Researcher: Which surface of the target does this binder cover?

Modeller: A largely helical face of a bacterial DUF479 domain-containing protein, where hydrophobic patches lie among charged side chains. Every structure and outcome here is computed, judged at a predicted interface rather than measured.

Researcher: The target sequence is: MLVLLVKFVIISQIKFWKEVVSVSEEFEKCVADLKKKYQAIPEEKRQHFAERMQKKNFLRYKKIELIKGELLRLEARRAQLELCERSSELEEVEKKIILKKKKLLKCFDR

The starting 72-residue minibinder, our first reference, is: MSLKERAEEFIKELVEEGDDEDYELSPEQKEEIEKTLKEMLKKSPENLSLEEIKARIENAFRRMKESLKFLP

The predicted pose of the binder on its target:
Amino acid sequence: MLVLLVKFVIISQIKFWKEVVSVSEEFEKCVADLKKKYQAIPEEKRQHFAERMQKKNFLRYKKIELIKGELLRLEARRAQLELCERSSELEEVEKKIILKKKKLLKCFDR
Amino acid sequence: MSLKERAEEFIKELVEEGDDEDYELSPEQKEEIEKTLKEMLKKSPENLSLEEIKARIENAFRRMKESLKFLP
Repeated sequence: MLVLLVKFVIISQIKFWKEVVSVSEEFEKCVADLKKKYQAIPEEKRQHFAERMQKKNFLRYKKIELIKGELLRLEARRAQLELCERSSELEEVEKKIILKKKKLLKCFDR
Repeated sequence: MSLKERAEEFIKELVEEGDDEDYELSPEQKEEIEKTLKEMLKKSPENLSLEEIKARIENAFRRMKESLKFLP
């Protein structure tokens, strides 16, 4: 009984950290792809294009900006917890970061 | 000069020079990152070396920069 519980906890941790890596890789690829598309636009037209996209879907734009702000503060808290070596609190913050990254990815799924 | 004051100076330099050809940060974004990194630093333990603090600040800056480059 105890050995099975320990194995279950270990397997759950492996699945969690695999998800963290997977979401982080997908997020980095999405950022790189968006930057590549943005750089393909002539520099003089980039501000105008960005303004038109914001007006086209203002609610999505505001949602993305809110999530970016939340993610910024979570990354700061994560860095602080690494400095303090508080591993249990660090895992909780990592869960929140992953959820916010998933929300951002979903904004561009369509 | 104290360790935290040296680290704050490093944050300032990092944000000022943090633009690269791949990432362009607005002045508003730079101000938000600098403010956030300084708040992170305020709560850091006092037993860390300056080098350890700088490494963690650089990593946090990199992650924040990636988050802010998400275009609508």

In binder helix 3, R63 forms a salt bridge with target E75 but lies near the positive R78 and K101. Does R63->F raise binding?

Modeller: It doesn't; predicted binding drops. No reliable pose emerges, perhaps because this charged patch suits an aromatic ring poorly.

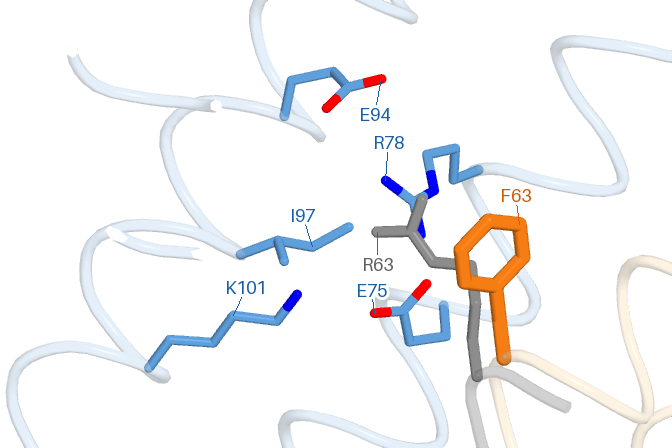
R63->F beside target E75, R78 and K101, with the old side chain gray, the new one orange and target residues blue. Each close-up shows one of several predicted models, with close polar atoms joined by dashes; some don't hold up in repeat predictions, and the text doesn't count them.

Researcher: Neighbouring M64 rests against target L72, E75 and A76. Would you anticipate weaker binding from M64->L?

Modeller: Yes, weaker binding is anticipated. The binder's placement becomes uncertain; branched leucine may not fit where flexible methionine does.

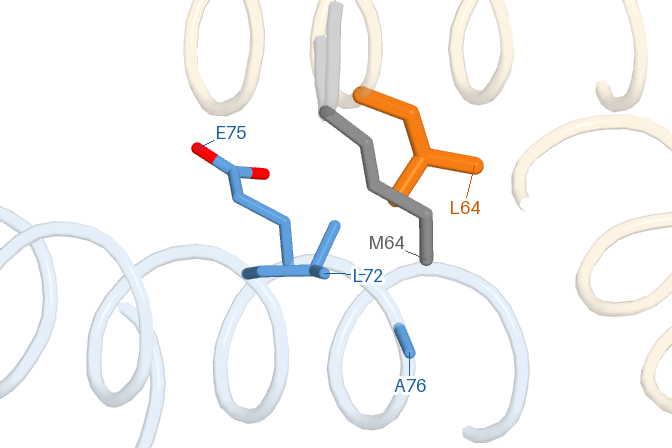
M64->L with target L72, E75 and A76.

Researcher: F70, in the binder's tail, nestles among target F27, C30, V31, L34, L104 and F108. What would you expect F70->Y to do to binding?

Modeller: Probably weaken it. This candidate has no dependable pose, plausibly because burying a hydroxyl in that hydrophobic pocket is costly.

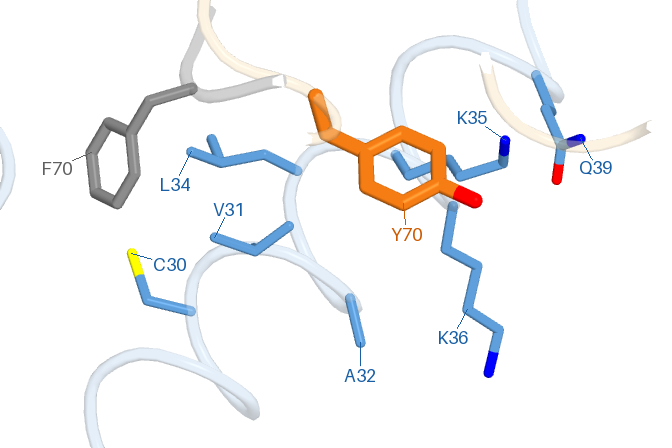
F70->Y laid onto the reference pose, with target C30, V31 and L34.

Researcher: Binder loop residue S44 touches target L83. Does S44->I improve complementarity?

Modeller: Yes, predicted binding improves, and this becomes the reference. Isoleucine also meets target L83, probably offering it more nonpolar surface. Elsewhere, binder R56 trades a backbone hydrogen bond with target E82 for a salt bridge.

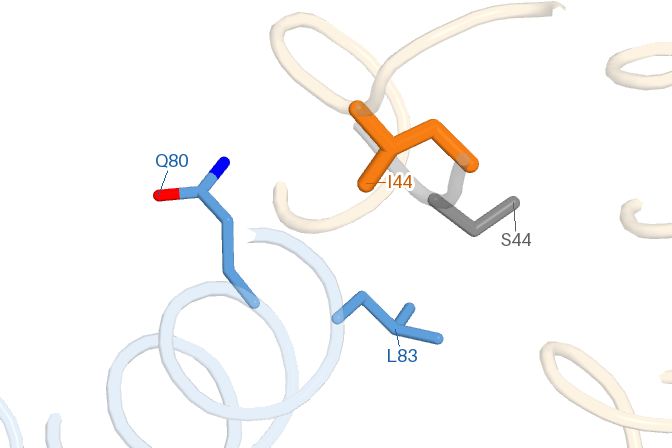
S44->I with target Q80 and L83.

Researcher: The binder's tail residue L71 leans on target Y38. How would you sort L71->P: stronger binder, weaker binder or no change?

Modeller: Weaker binder, as modelled. Proline touches target Y38 and also L34, so contacts alone don't explain the drop.

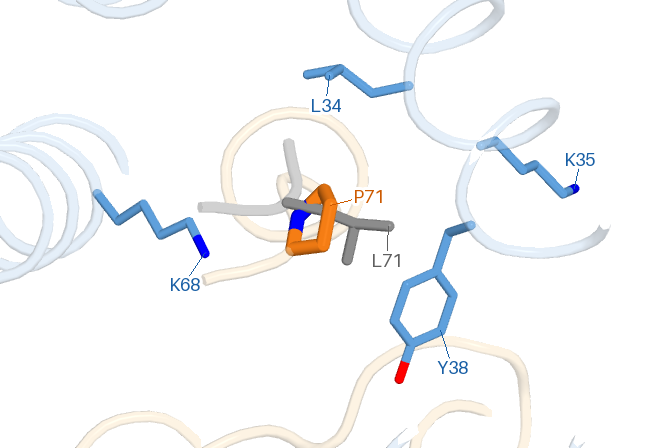
L71->P with target L34, Y38 and K68.

Researcher: The binder ends at P72, against target Y61. Is it a worse binder after P72->I?

Modeller: Yes, it is predicted to bind far worse. Isoleucine only grazes target M53, R60, I64 and F108. Proline's rigid ring may help seat the tail.

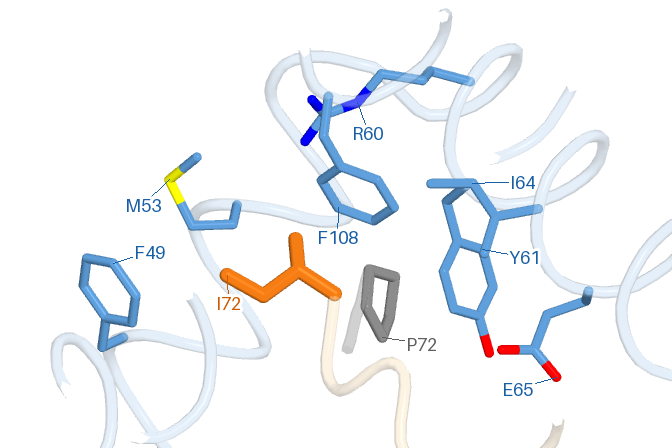
P72->I with target M53, R60, Y61, I64 and F108.

Researcher: Say whether P72->E, replacing that same proline against target Y61, raises binding.

Modeller: It doesn't; computed binding falls sharply. No trustworthy pose remains. With both a hydrophobic and a charged replacement faring badly, proline's shape seems to matter.

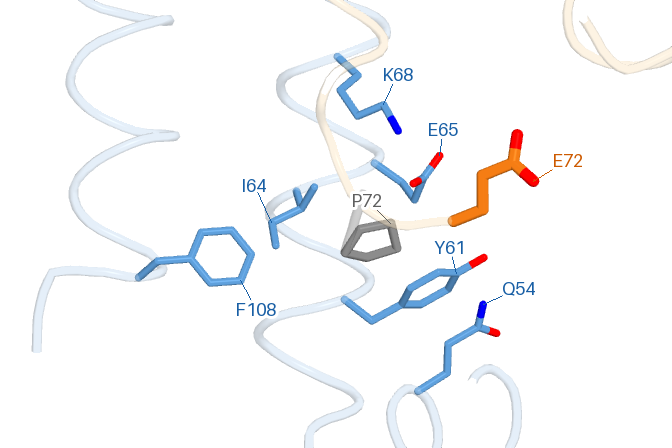
P72->E laid onto the reference pose, with target Q54, Y61 and E65.

Researcher: R56, in binder helix 3, pairs with target E82 and touches L83. Should R56->M bind less well than the reference?

Modeller: Yes, weaker binding is expected. Methionine reaches target A79 and L83, but that packing apparently cannot replace the salt bridge.

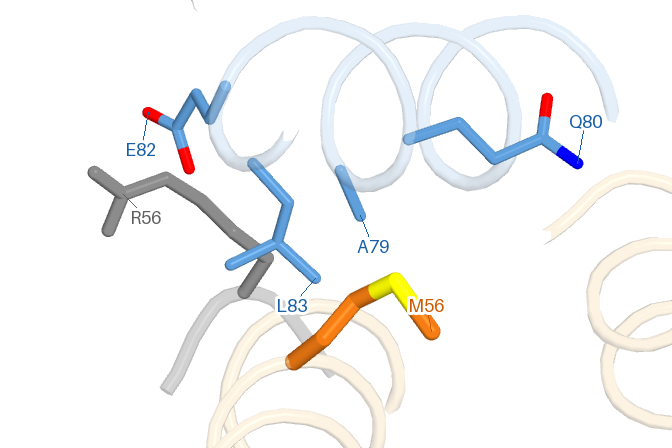
R56->M with target A79, E82 and L83.

Researcher: Binder loop residue E24 has no lasting target contact. What would E24->P do to binding, if anything?

Modeller: It is predicted to strengthen it, so the substitution joins the reference. Proline lies against target Y38, binder Y23 gains contact with target K35 and Y38, and binder D20 forms a salt bridge with that lysine. A stiffer loop may position these neighbours.

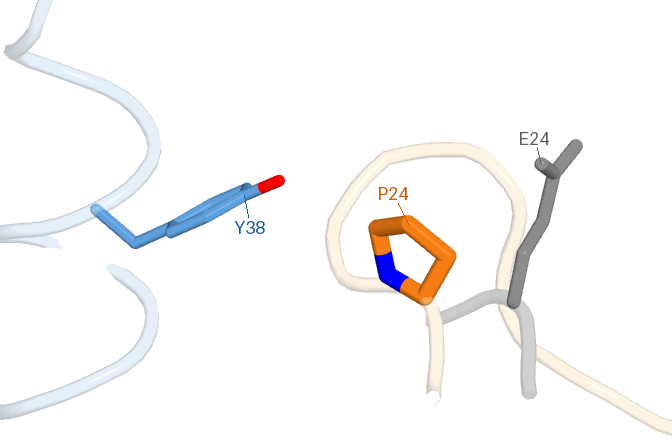
E24->P with target Y38.

Researcher: Does P24->M, replacing the proline now against target Y38, improve the fit?

Modeller: No, modelled binding worsens greatly. The pose becomes unreliable, suggesting that this position needs proline's backbone constraint more than general hydrophobicity.

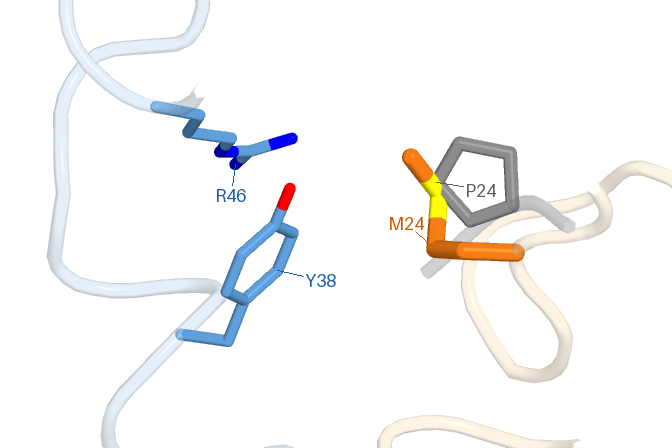
P24->M with target Y38 and R46.

Researcher: In the same loop, D22 forms a salt bridge with target K35 and a hydrogen bond with Q39. Is the D22->V candidate stronger, weaker or unchanged?

Modeller: Much weaker, by prediction. Valine touches target Q39 but can make neither polar interaction, which likely explains the loss.

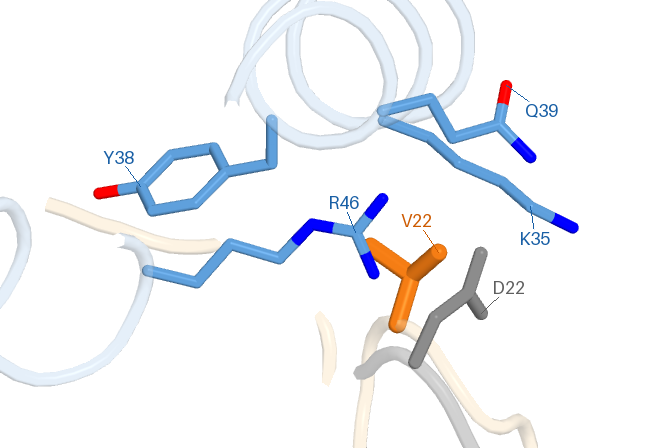
D22->V, with the old binder laid onto the new pose, beside target K35 and Q39.

Researcher: E32, in binder helix 2, sits against target L72. Does E32->K make a worse binder?

Modeller: No, it is predicted to bind better and becomes the reference. Lysine only brushes target E65 and L72, though a positive charge may be more welcome near that glutamate. Meanwhile binder L71 gains contact with target F108 and a backbone hydrogen bond to K68, and binder P72 leaves target Y61.

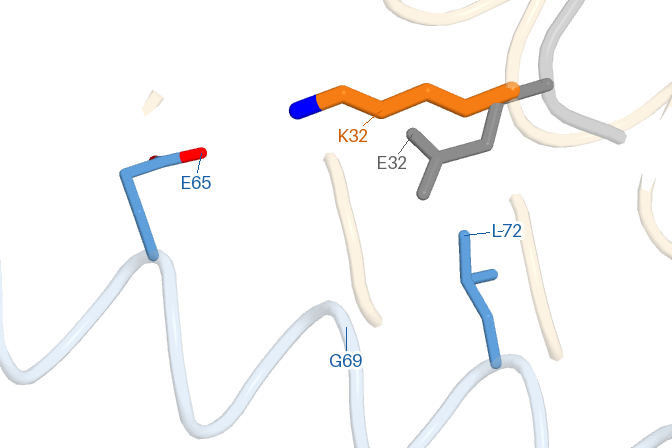
E32->K with target E65, G69 and L72.

Researcher: Binder R56 still engages target E82 and L83. Does R56->K raise binding?

Modeller: It doesn't; predicted binding is flat, and arginine stays. Lysine keeps the packing and the salt bridge. Taken with the methionine result, this suggests positive charge is what counts.

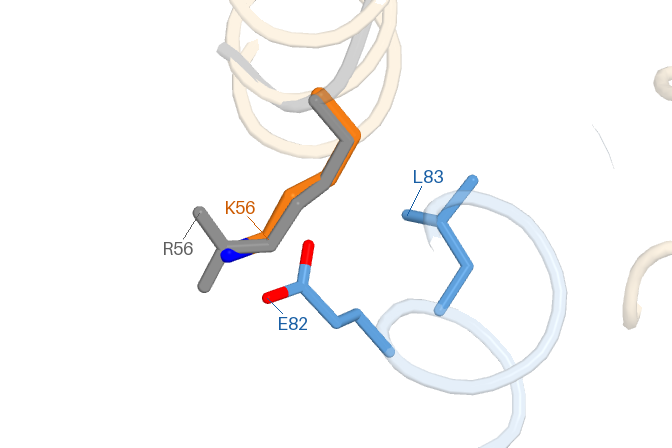
R56->K with target E82 and L83.

Researcher: Would you anticipate weaker binding from M64->W, at the methionine touching target L72, E75 and A76?

Modeller: Yes, far weaker binding is anticipated. Tryptophan lies on target L71 and L72 and hydrogen-bonds to the backbone of K68, while the distant binder D20 loses its salt bridge. Like leucine, it may lack the slender shape this site accommodates.

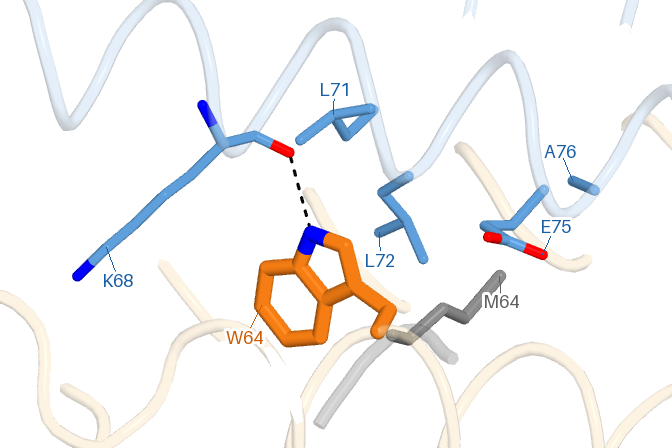
M64->W with target K68, L71, L72, E75 and A76.

Researcher: E52, in binder helix 3, scarcely reaches target L83. What do you expect E52->H to do to binding?

Modeller: Probably nothing, so the reference stands. Histidine settles against target L83, but with other contacts both gained and lost, no net benefit is predicted.

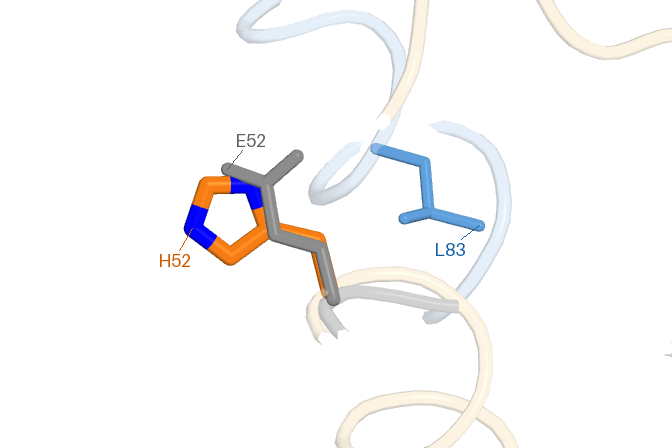
E52->H with target L83.

Researcher: Binder L71 now contacts target I64 and F108, with its backbone hydrogen-bonded to target K68. Does L71->F improve complementarity?

Modeller: No, computed binding worsens. Phenylalanine merely skims target L34 and F108, and the hydrogen bond disappears. Since proline also fares worse, leucine's particular shape may matter.

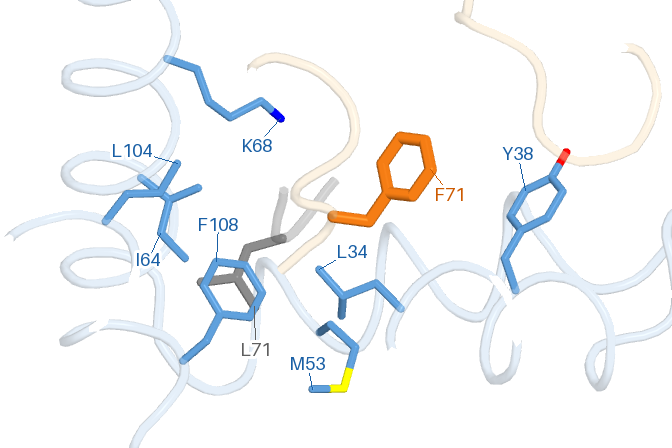
L71->F with target L34, I64, K68 and F108.

Researcher: K69, ending binder helix 3, lightly touches target V31 and L34. Where does K69->R belong: stronger, weaker or no change?

Modeller: Weaker, in the prediction. Arginine makes the same glancing contacts, so they offer no clear explanation.

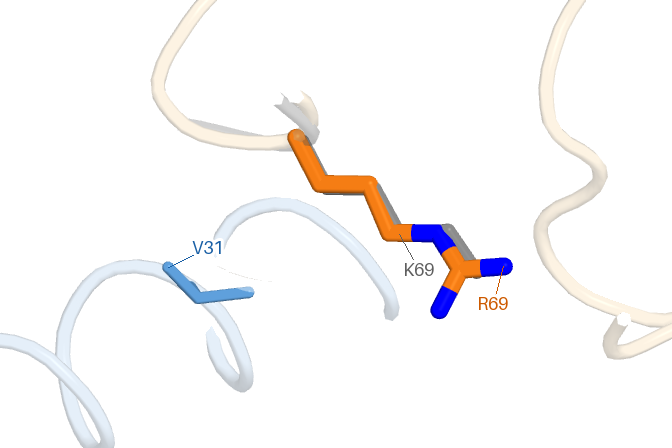
K69->R with target V31.

Researcher: Which candidate ranks best overall?

Modeller: The one carrying E24->P/E32->K/S44->I, which has a confidently modelled interface and is predicted to bind far better than the start.

Its sequence is: MSLKERAEEFIKELVEEGDDEDYPLSPEQKEKIEKTLKEMLKKIPENLSLEEIKARIENAFRRMKESLKFLP

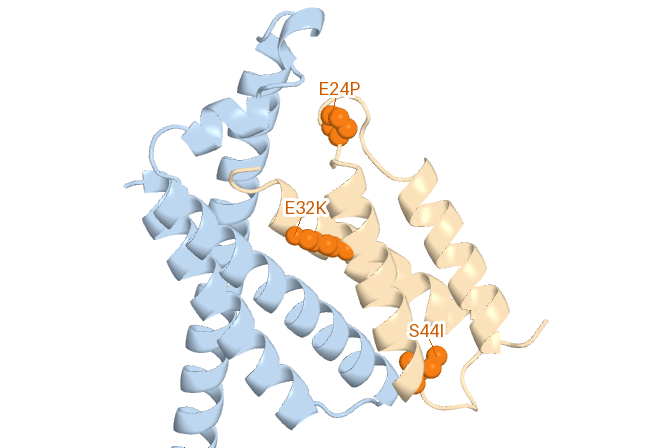
The whole final complex, with the target pale blue, the binder pale orange and the E24->P/E32->K/S44->I side chains as orange spheres.

Researcher: What does this target want from a binder?

Modeller: The predictions favor closely fitted nonpolar side chains: binder F70 in the pocket around target F27, V31 and F108, binder M64 against target L72 and A76, and binder I44 on target L83. In the tail, they favor leucine at 71 and proline at 72. Proline is also preferred at binder position 24, where it meets target Y38 and may steady the loop.

Around that packing, they favor complementary charges: binder D20 and D22 near target K35, binder R63 opposite target E75, arginine or lysine at binder position 56 opposite target E82, and binder K32 near target E65.

They disfavor trading the salt bridges at binder positions 22, 56 or 63 for hydrophobic side chains, replacing the prolines at 24 or 72, adding a hydroxyl at 70, or putting aromatic bulk at 64 or 71. Even conservative substitutions such as M64->L and K69->R carry a predicted cost.